The target is the bacterial ribosome-associated translation inhibitor RaiA.

Target sequence: MIEAITITGIKYDLDDTTKKYVTKKIGRLDRYLPKHARKSVTADVRLKEVNKDHGNKYEAEVVLTVPGGVVEASDSTVNMLAAVDIVEMKLMTQLRKYKQATMPHVGSRGVLSRFKRSYARES

Starting nanobody, numbered sequentially along the chain: QVQLVESGGGLVQAGGSLRLSCAASGFTISSYNMGWYRQAPGKEREFVAAIGWLSGSTYYADSVKGRFTISRDNAKNTVYLQMNSLKPEDTAVYYCAVGDGVTLTSPSFVDYWGQGTQVTVSS

All structures and effects on binding here are computed rather than measured, and reflect how a structure prediction model judges each interface.

## Variant 1: Gly52 to serine

The nanobody receives serine in place of Gly52, a CDR2 residue that grazes the target's Glu72. The result is a predicted gain, and this variant becomes the template, the design on which further substitutions are made. Ser52 lightly contacts target Val70 and Glu72. The binder shifts, and its Asp100 and Gly101 pick up contacts with target Gln94, so the benefit may come from repositioning.

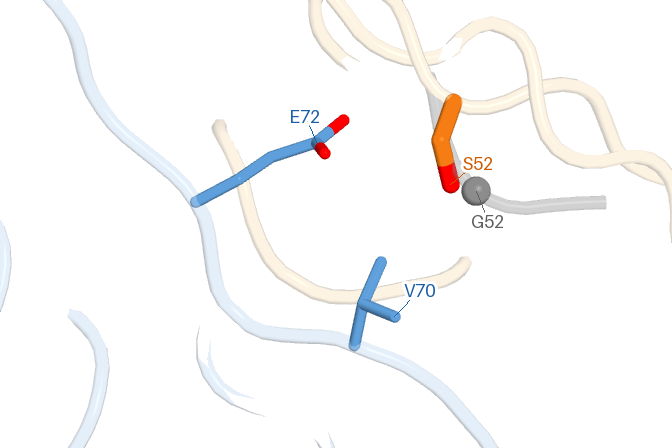
Serine (orange) in place of Gly52 (gray), with target Val70 and Glu72 in blue. Each close-up shows one of several predicted models, with close polar atoms joined by dashes; the text goes by what most predictions agree on, which may be fewer bonds.

## Variant 2: Ser108 to alanine

In CDR3, alanine goes in place of Ser108, which just reaches the target's Ala101. Predicted affinity is about the same, and the template stands. The pose shifts and alanine sits more snugly against Ala101, apparently too small a contact to matter.

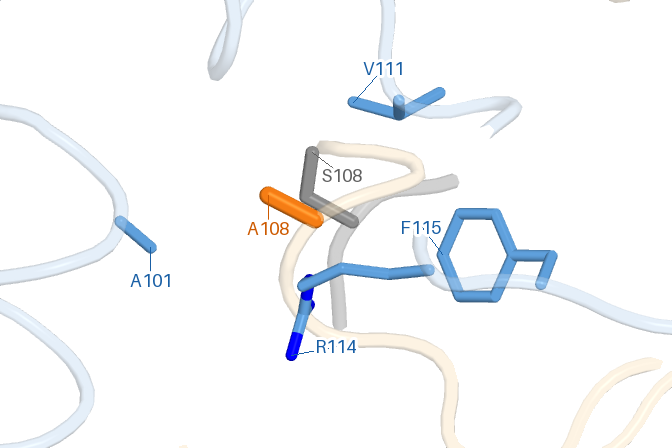
Alanine in place of Ser108, with target Ala101, Val111, Arg114 and Phe115.

## Variant 3: Ser106 to asparagine

This variant has asparagine in place of Ser106, a CDR3 residue without a consistent target contact. It is predicted to bind about as well as the template, so serine stays. Asparagine only brushes target Ala101, suggesting a peripheral position.

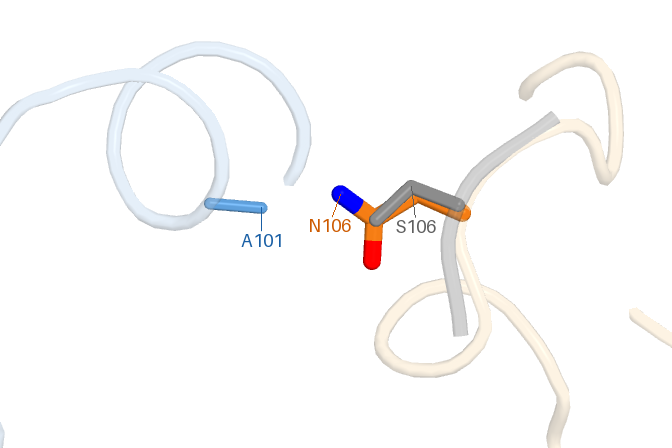
Asparagine in place of Ser106, with target Ala101.

## Variant 4: Asp100 to phenylalanine

Phenylalanine goes in place of Asp100 in CDR3, which rests against target Gln94 and forms a salt bridge with Lys97. Predicted binding hardly changes, and the template is kept. A backbone hydrogen bond to Lys97 replaces the salt bridge, while binder Trp53 and Gly101 lose backbone bonds to target Glu72. The salt bridge seems dispensable, though the contacts do not explain why these losses cost so little.

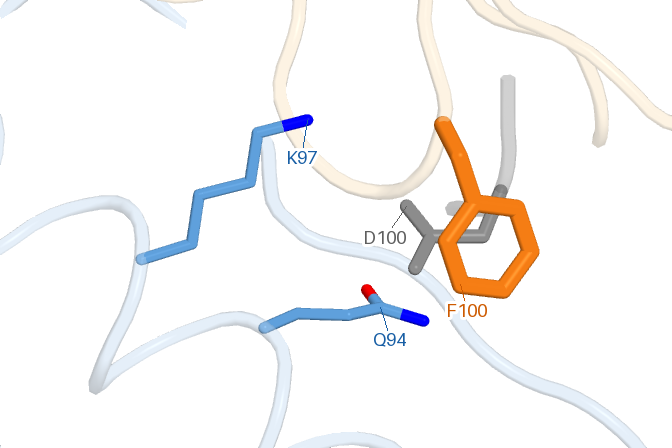
Phenylalanine in place of Asp100, with target Gln94 and Lys97.

## Variant 5: Gly101 to glutamate

Next comes glutamate in place of Gly101 in CDR3, whose backbone hydrogen-bonds to target Gln94 and to the backbone of Glu72. The predicted loss is large, and glycine stays. The variant cannot be placed reliably on the target. A close backbone approach probably leaves little room for a long, charged side chain.

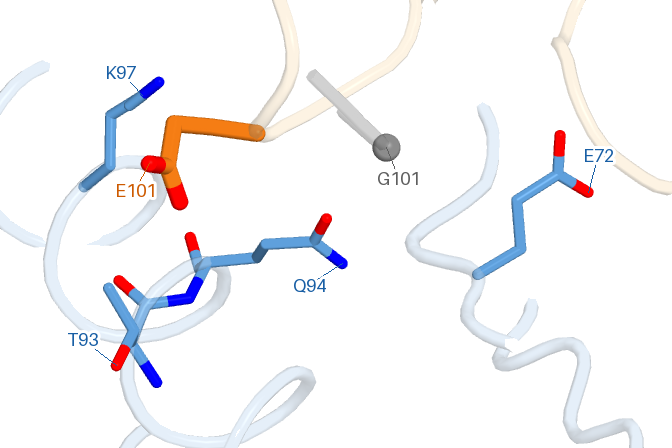
Glutamate in place of Gly101, overlaid on the template's pose, with target Glu72, Thr93, Gln94 and Lys97.

## Variant 6: Val102 to threonine

CDR3 receives threonine in place of Val102, which lies against the target's Gln94 and Tyr98. This variant is predicted to bind far worse and is set aside. Threonine hydrogen-bonds to Gln94 but gives up the Tyr98 packing, and binder Asp100 loses its salt bridge. Since valine and threonine are similar in shape, the likely problem is a hydroxyl where a nonpolar methyl group fits.

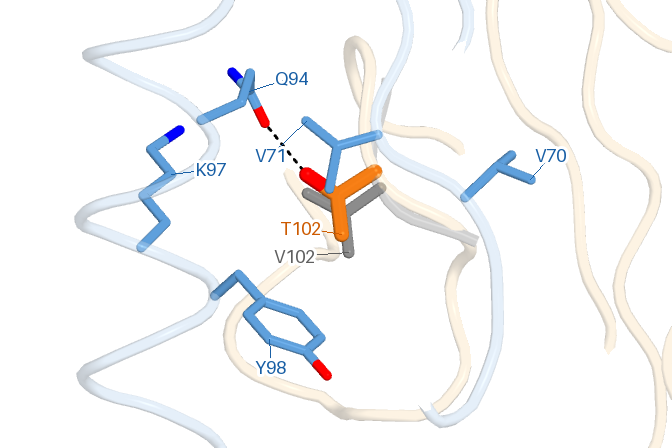
Threonine in place of Val102, with target Val71, Gln94, Lys97 and Tyr98.

## Variant 7: Ser31 to threonine

In CDR1, threonine goes in place of Ser31, which has no stable contact with RaiA. Predicted affinity is higher, and Thr31 joins Ser52 in the template. Threonine makes no lasting contact either, so the interface does not explain the gain.

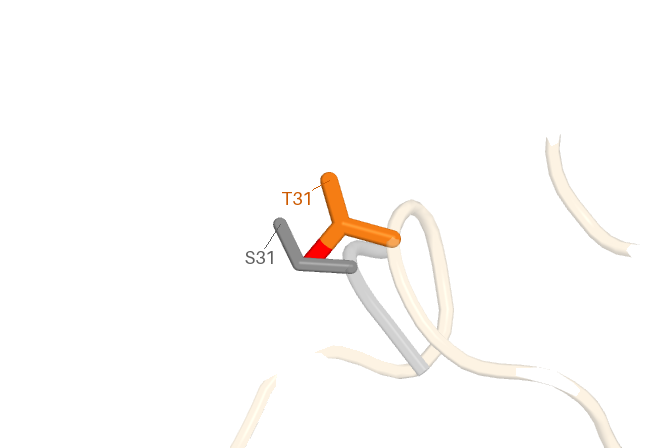
Threonine in place of Ser31, with no target residue near enough to show.

## Variant 8: Thr105 to histidine

Here the binder has histidine in place of Thr105, a CDR3 residue that skims the target's Gly68. A predicted loss follows, and threonine is retained. Histidine makes only glancing contacts with target Gly68 and Tyr98. The pose shifts, CDR2 trades some contacts for others, and binder Asp100 leaves target Gln94. The larger ring may disturb the fit while adding little itself.

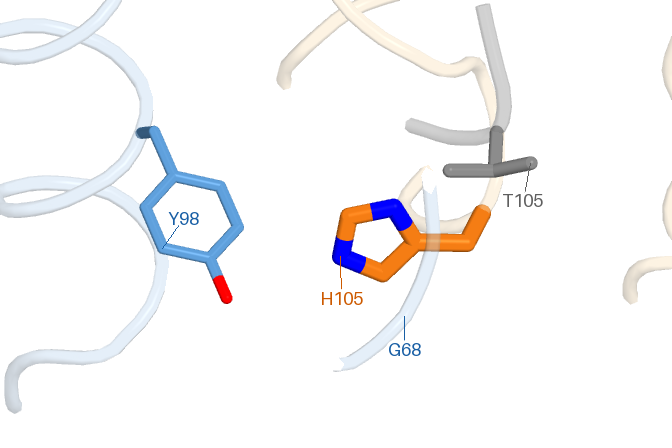
Histidine in place of Thr105, with target Gly68 and Tyr98.

## Variant 9: Ser108 to alanine, with Thr31

The current template receives alanine in place of Ser108, which here lightly contacts target Lys97 and Ala101. Predicted affinity stays level, and the substitution is not kept. Alanine preserves both faint contacts despite a shifted pose, so the hydroxyl seems to contribute little in this template.

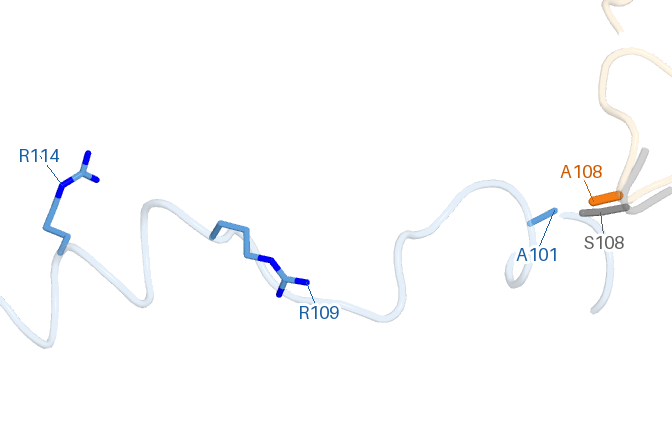
Alanine in place of Ser108, with target Ala101, Arg109 and Arg114.

## Variant 10: Ser52 to phenylalanine

Phenylalanine goes in place of Ser52, which grazes the target's Val70 and Glu72. Predicted affinity is much lower, so serine remains. The ring lies against Val70, but binder Gly101 loses its backbone pairing with Glu72, and binder Trp53 and Asp100 lose some packing. Bulk here probably holds the nanobody away from the target strand.

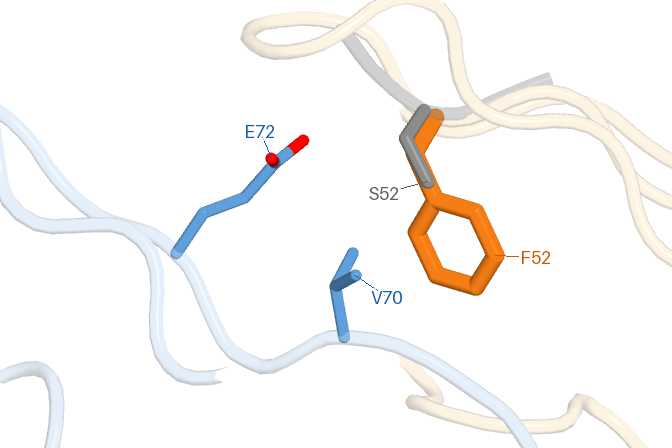
Phenylalanine in place of Ser52, with target Val70 and Glu72.

## Variant 11: Ser106 to asparagine, with Thr31

Asparagine in place of Ser106 is now tested on the current template, where that serine still lacks a steady target partner. There is no appreciable predicted gain or loss, and the template is unchanged. Asparagine again just reaches target Ala101, as expected of a position on the rim.

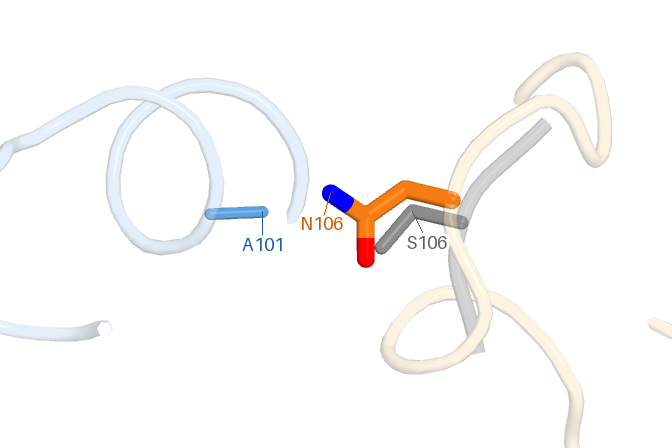
Asparagine in place of Ser106, beside target Ala101.

## Variant 12: Ser52 to arginine

This variant carries arginine in place of Ser52, the residue lightly touching target Val70 and Glu72. It is predicted to bind far worse and is dropped. No dependable binding geometry emerges. Both arginine and phenylalanine fare badly here, which points to size as the shared problem, even with an acidic target residue nearby.

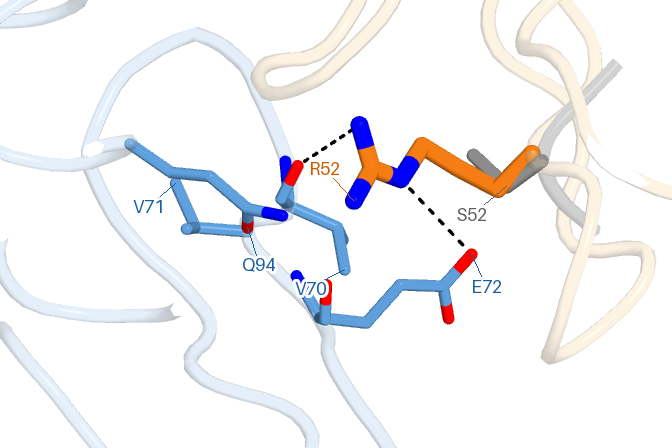
Arginine in place of Ser52, with target Val70, Val71, Glu72 and Gln94.

## Variant 13: Val102 to histidine

Histidine goes in place of Val102, which in this template nestles against target Val71, Gln94 and Tyr98. The outcome is a large predicted loss, and valine stays. Histidine contacts target Gly68, Val71 and Tyr98, but the binder moves and its Gly101 loses the backbone bond to target Glu72. Taken with the threonine result, this suggests a site suited to a side chain that is both compact and nonpolar.

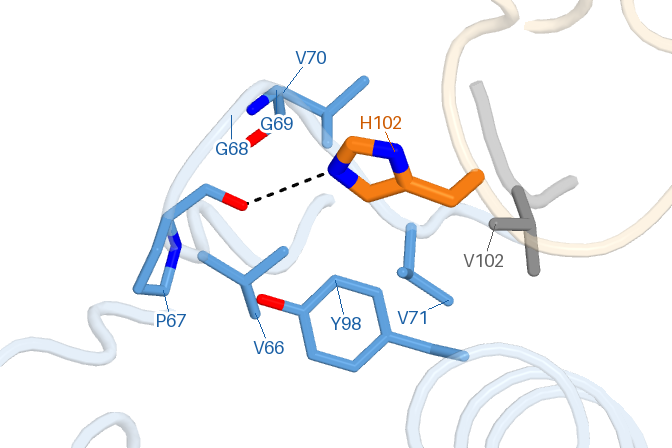
Histidine in place of Val102, with target Gly68, Gly69, Val71 and Tyr98.

## Variant 14: Ser55 to tyrosine

CDR2 receives tyrosine in place of Ser55, which sits against target Val63 and hydrogen-bonds to Glu72 through both side chain and backbone. The variant is predicted to bind better and becomes the template. Tyrosine keeps the backbone bond, spreads across target Arg46, Glu61 and Val63, and hydrogen-bonds to Glu61. As the pose shifts, binder Ser52 and Trp53 gain hydrogen bonds to Glu72, although some packing is lost elsewhere. Broader coverage of the target's strands plausibly outweighs those losses.

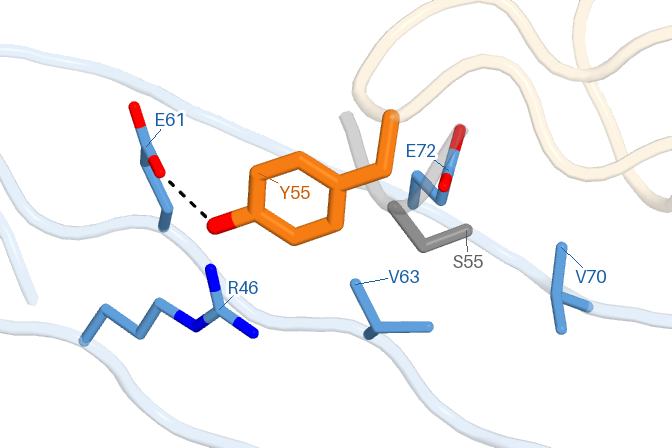
Tyrosine in place of Ser55, with target Arg46, Glu61, Val63 and Glu72.

## Variant 15: Trp53 to isoleucine

Isoleucine goes in place of Trp53 in CDR2, which covers target Glu72 and Ala73 and hydrogen-bonds to Glu72 through both ring and backbone. Predicted affinity is lower, so tryptophan is kept. Isoleucine retains the backbone bond and Glu72 packing, but neither the ring's hydrogen bond nor the Ala73 contact. In the shifted pose, binder Tyr55 reaches target Asp44, while binder Ser52 and Leu54 lose contacts with Glu72. The broad indole, with its NH donor, probably helps seat the loop.

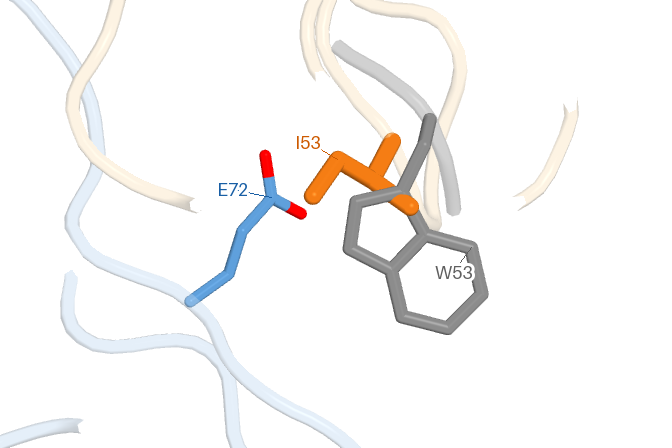
Isoleucine in place of Trp53, with the template overlaid on the new pose, beside target Glu72.

## Variant 16: Phe109 to lysine

CDR3 receives lysine in place of Phe109, which leans on Tyr98, Ala101 and Thr102 of a target helix. A large predicted loss leaves the template as it is. The modelled complex is too uncertain to assign contacts. A flexible, charged chain is presumably a poor replacement for an aromatic ring on this largely nonpolar patch.

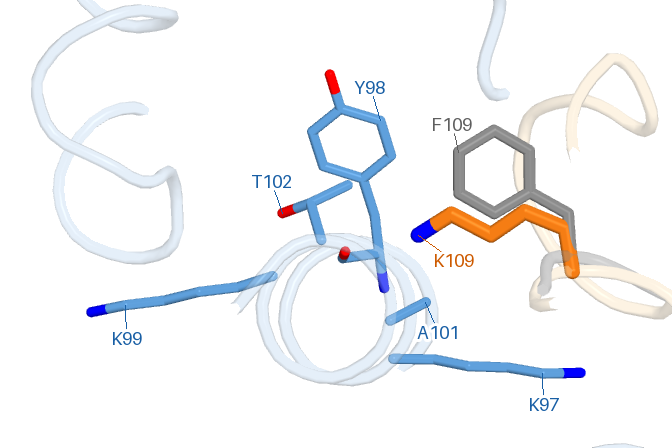
Lysine in place of Phe109, overlaid on the template's pose, with target Lys97, Tyr98, Ala101 and Thr102.

## Variant 17: Tyr55 to phenylalanine

Phenylalanine goes in place of Tyr55, which lies across target Arg46, Glu61 and Val63 and hydrogen-bonds to Glu61. This variant is predicted to bind worse, and tyrosine stays. The ring packing and the backbone bond to target Glu72 survive, but the Glu61 hydrogen bond disappears. Because only the hydroxyl is removed, that bond is the likely source of the difference.

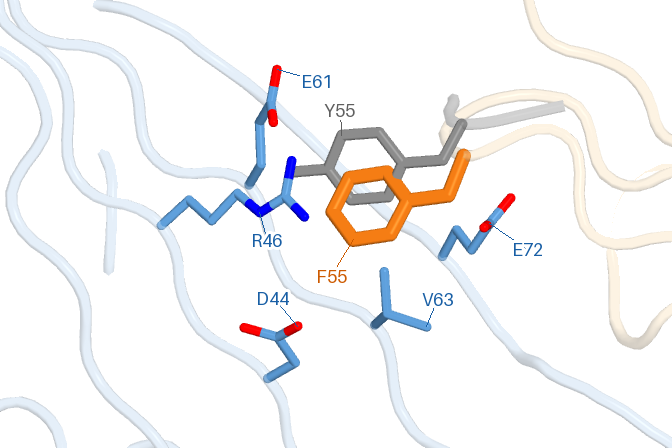
Phenylalanine in place of Tyr55, with target Arg46, Glu61, Val63 and Glu72.

## The resulting design and what RaiA favors

The best design is variant 14, carrying Thr31, Ser52 and Tyr55. It is predicted to bind far better than the starting nanobody, and its interface is modelled with confidence.

Final sequence: QVQLVESGGGLVQAGGSLRLSCAASGFTISTYNMGWYRQAPGKEREFVAAISWLYGSTYYADSVKGRFTISRDNAKNTVYLQMNSLKPEDTAVYYCAVGDGVTLTSPSFVDYWGQGTQVTVSS

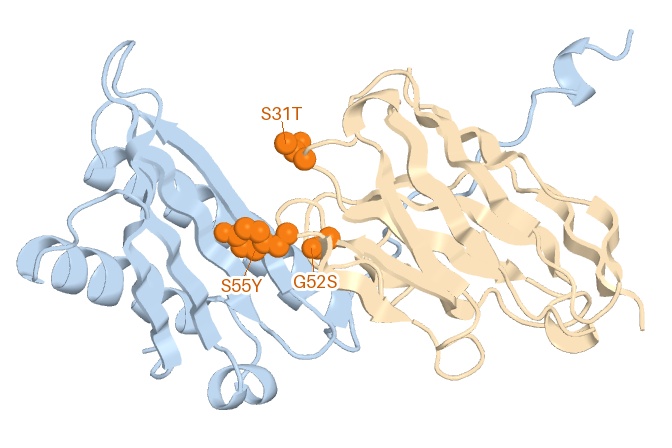
The final complex, with RaiA pale blue, the nanobody pale orange and the substituted side chains as orange spheres.

The predictions favor a binder that holds the target strand around Val70 and Glu72 through backbone hydrogen bonds, here from binder residues 53 to 55 and Thr103. In CDR2, they prefer a small serine at 52, tryptophan at 53, and tyrosine at 55, whose hydroxyl reaches target Glu61. In CDR3, they favor compact, nonpolar Val102 and aromatic Phe109 against the helix bearing target Tyr98, along with glycine at 101 and threonine over histidine at 105.

Binder Asp100 and Asp111 pair with target Lys97, although position 100 tolerates phenylalanine, and positions 106 and 108 accept the modest changes tried. Threonine is preferred at binder position 31 for no evident reason. The predictions argue against bulk at 52 or 101 and against polar or charged side chains at 102 or 109.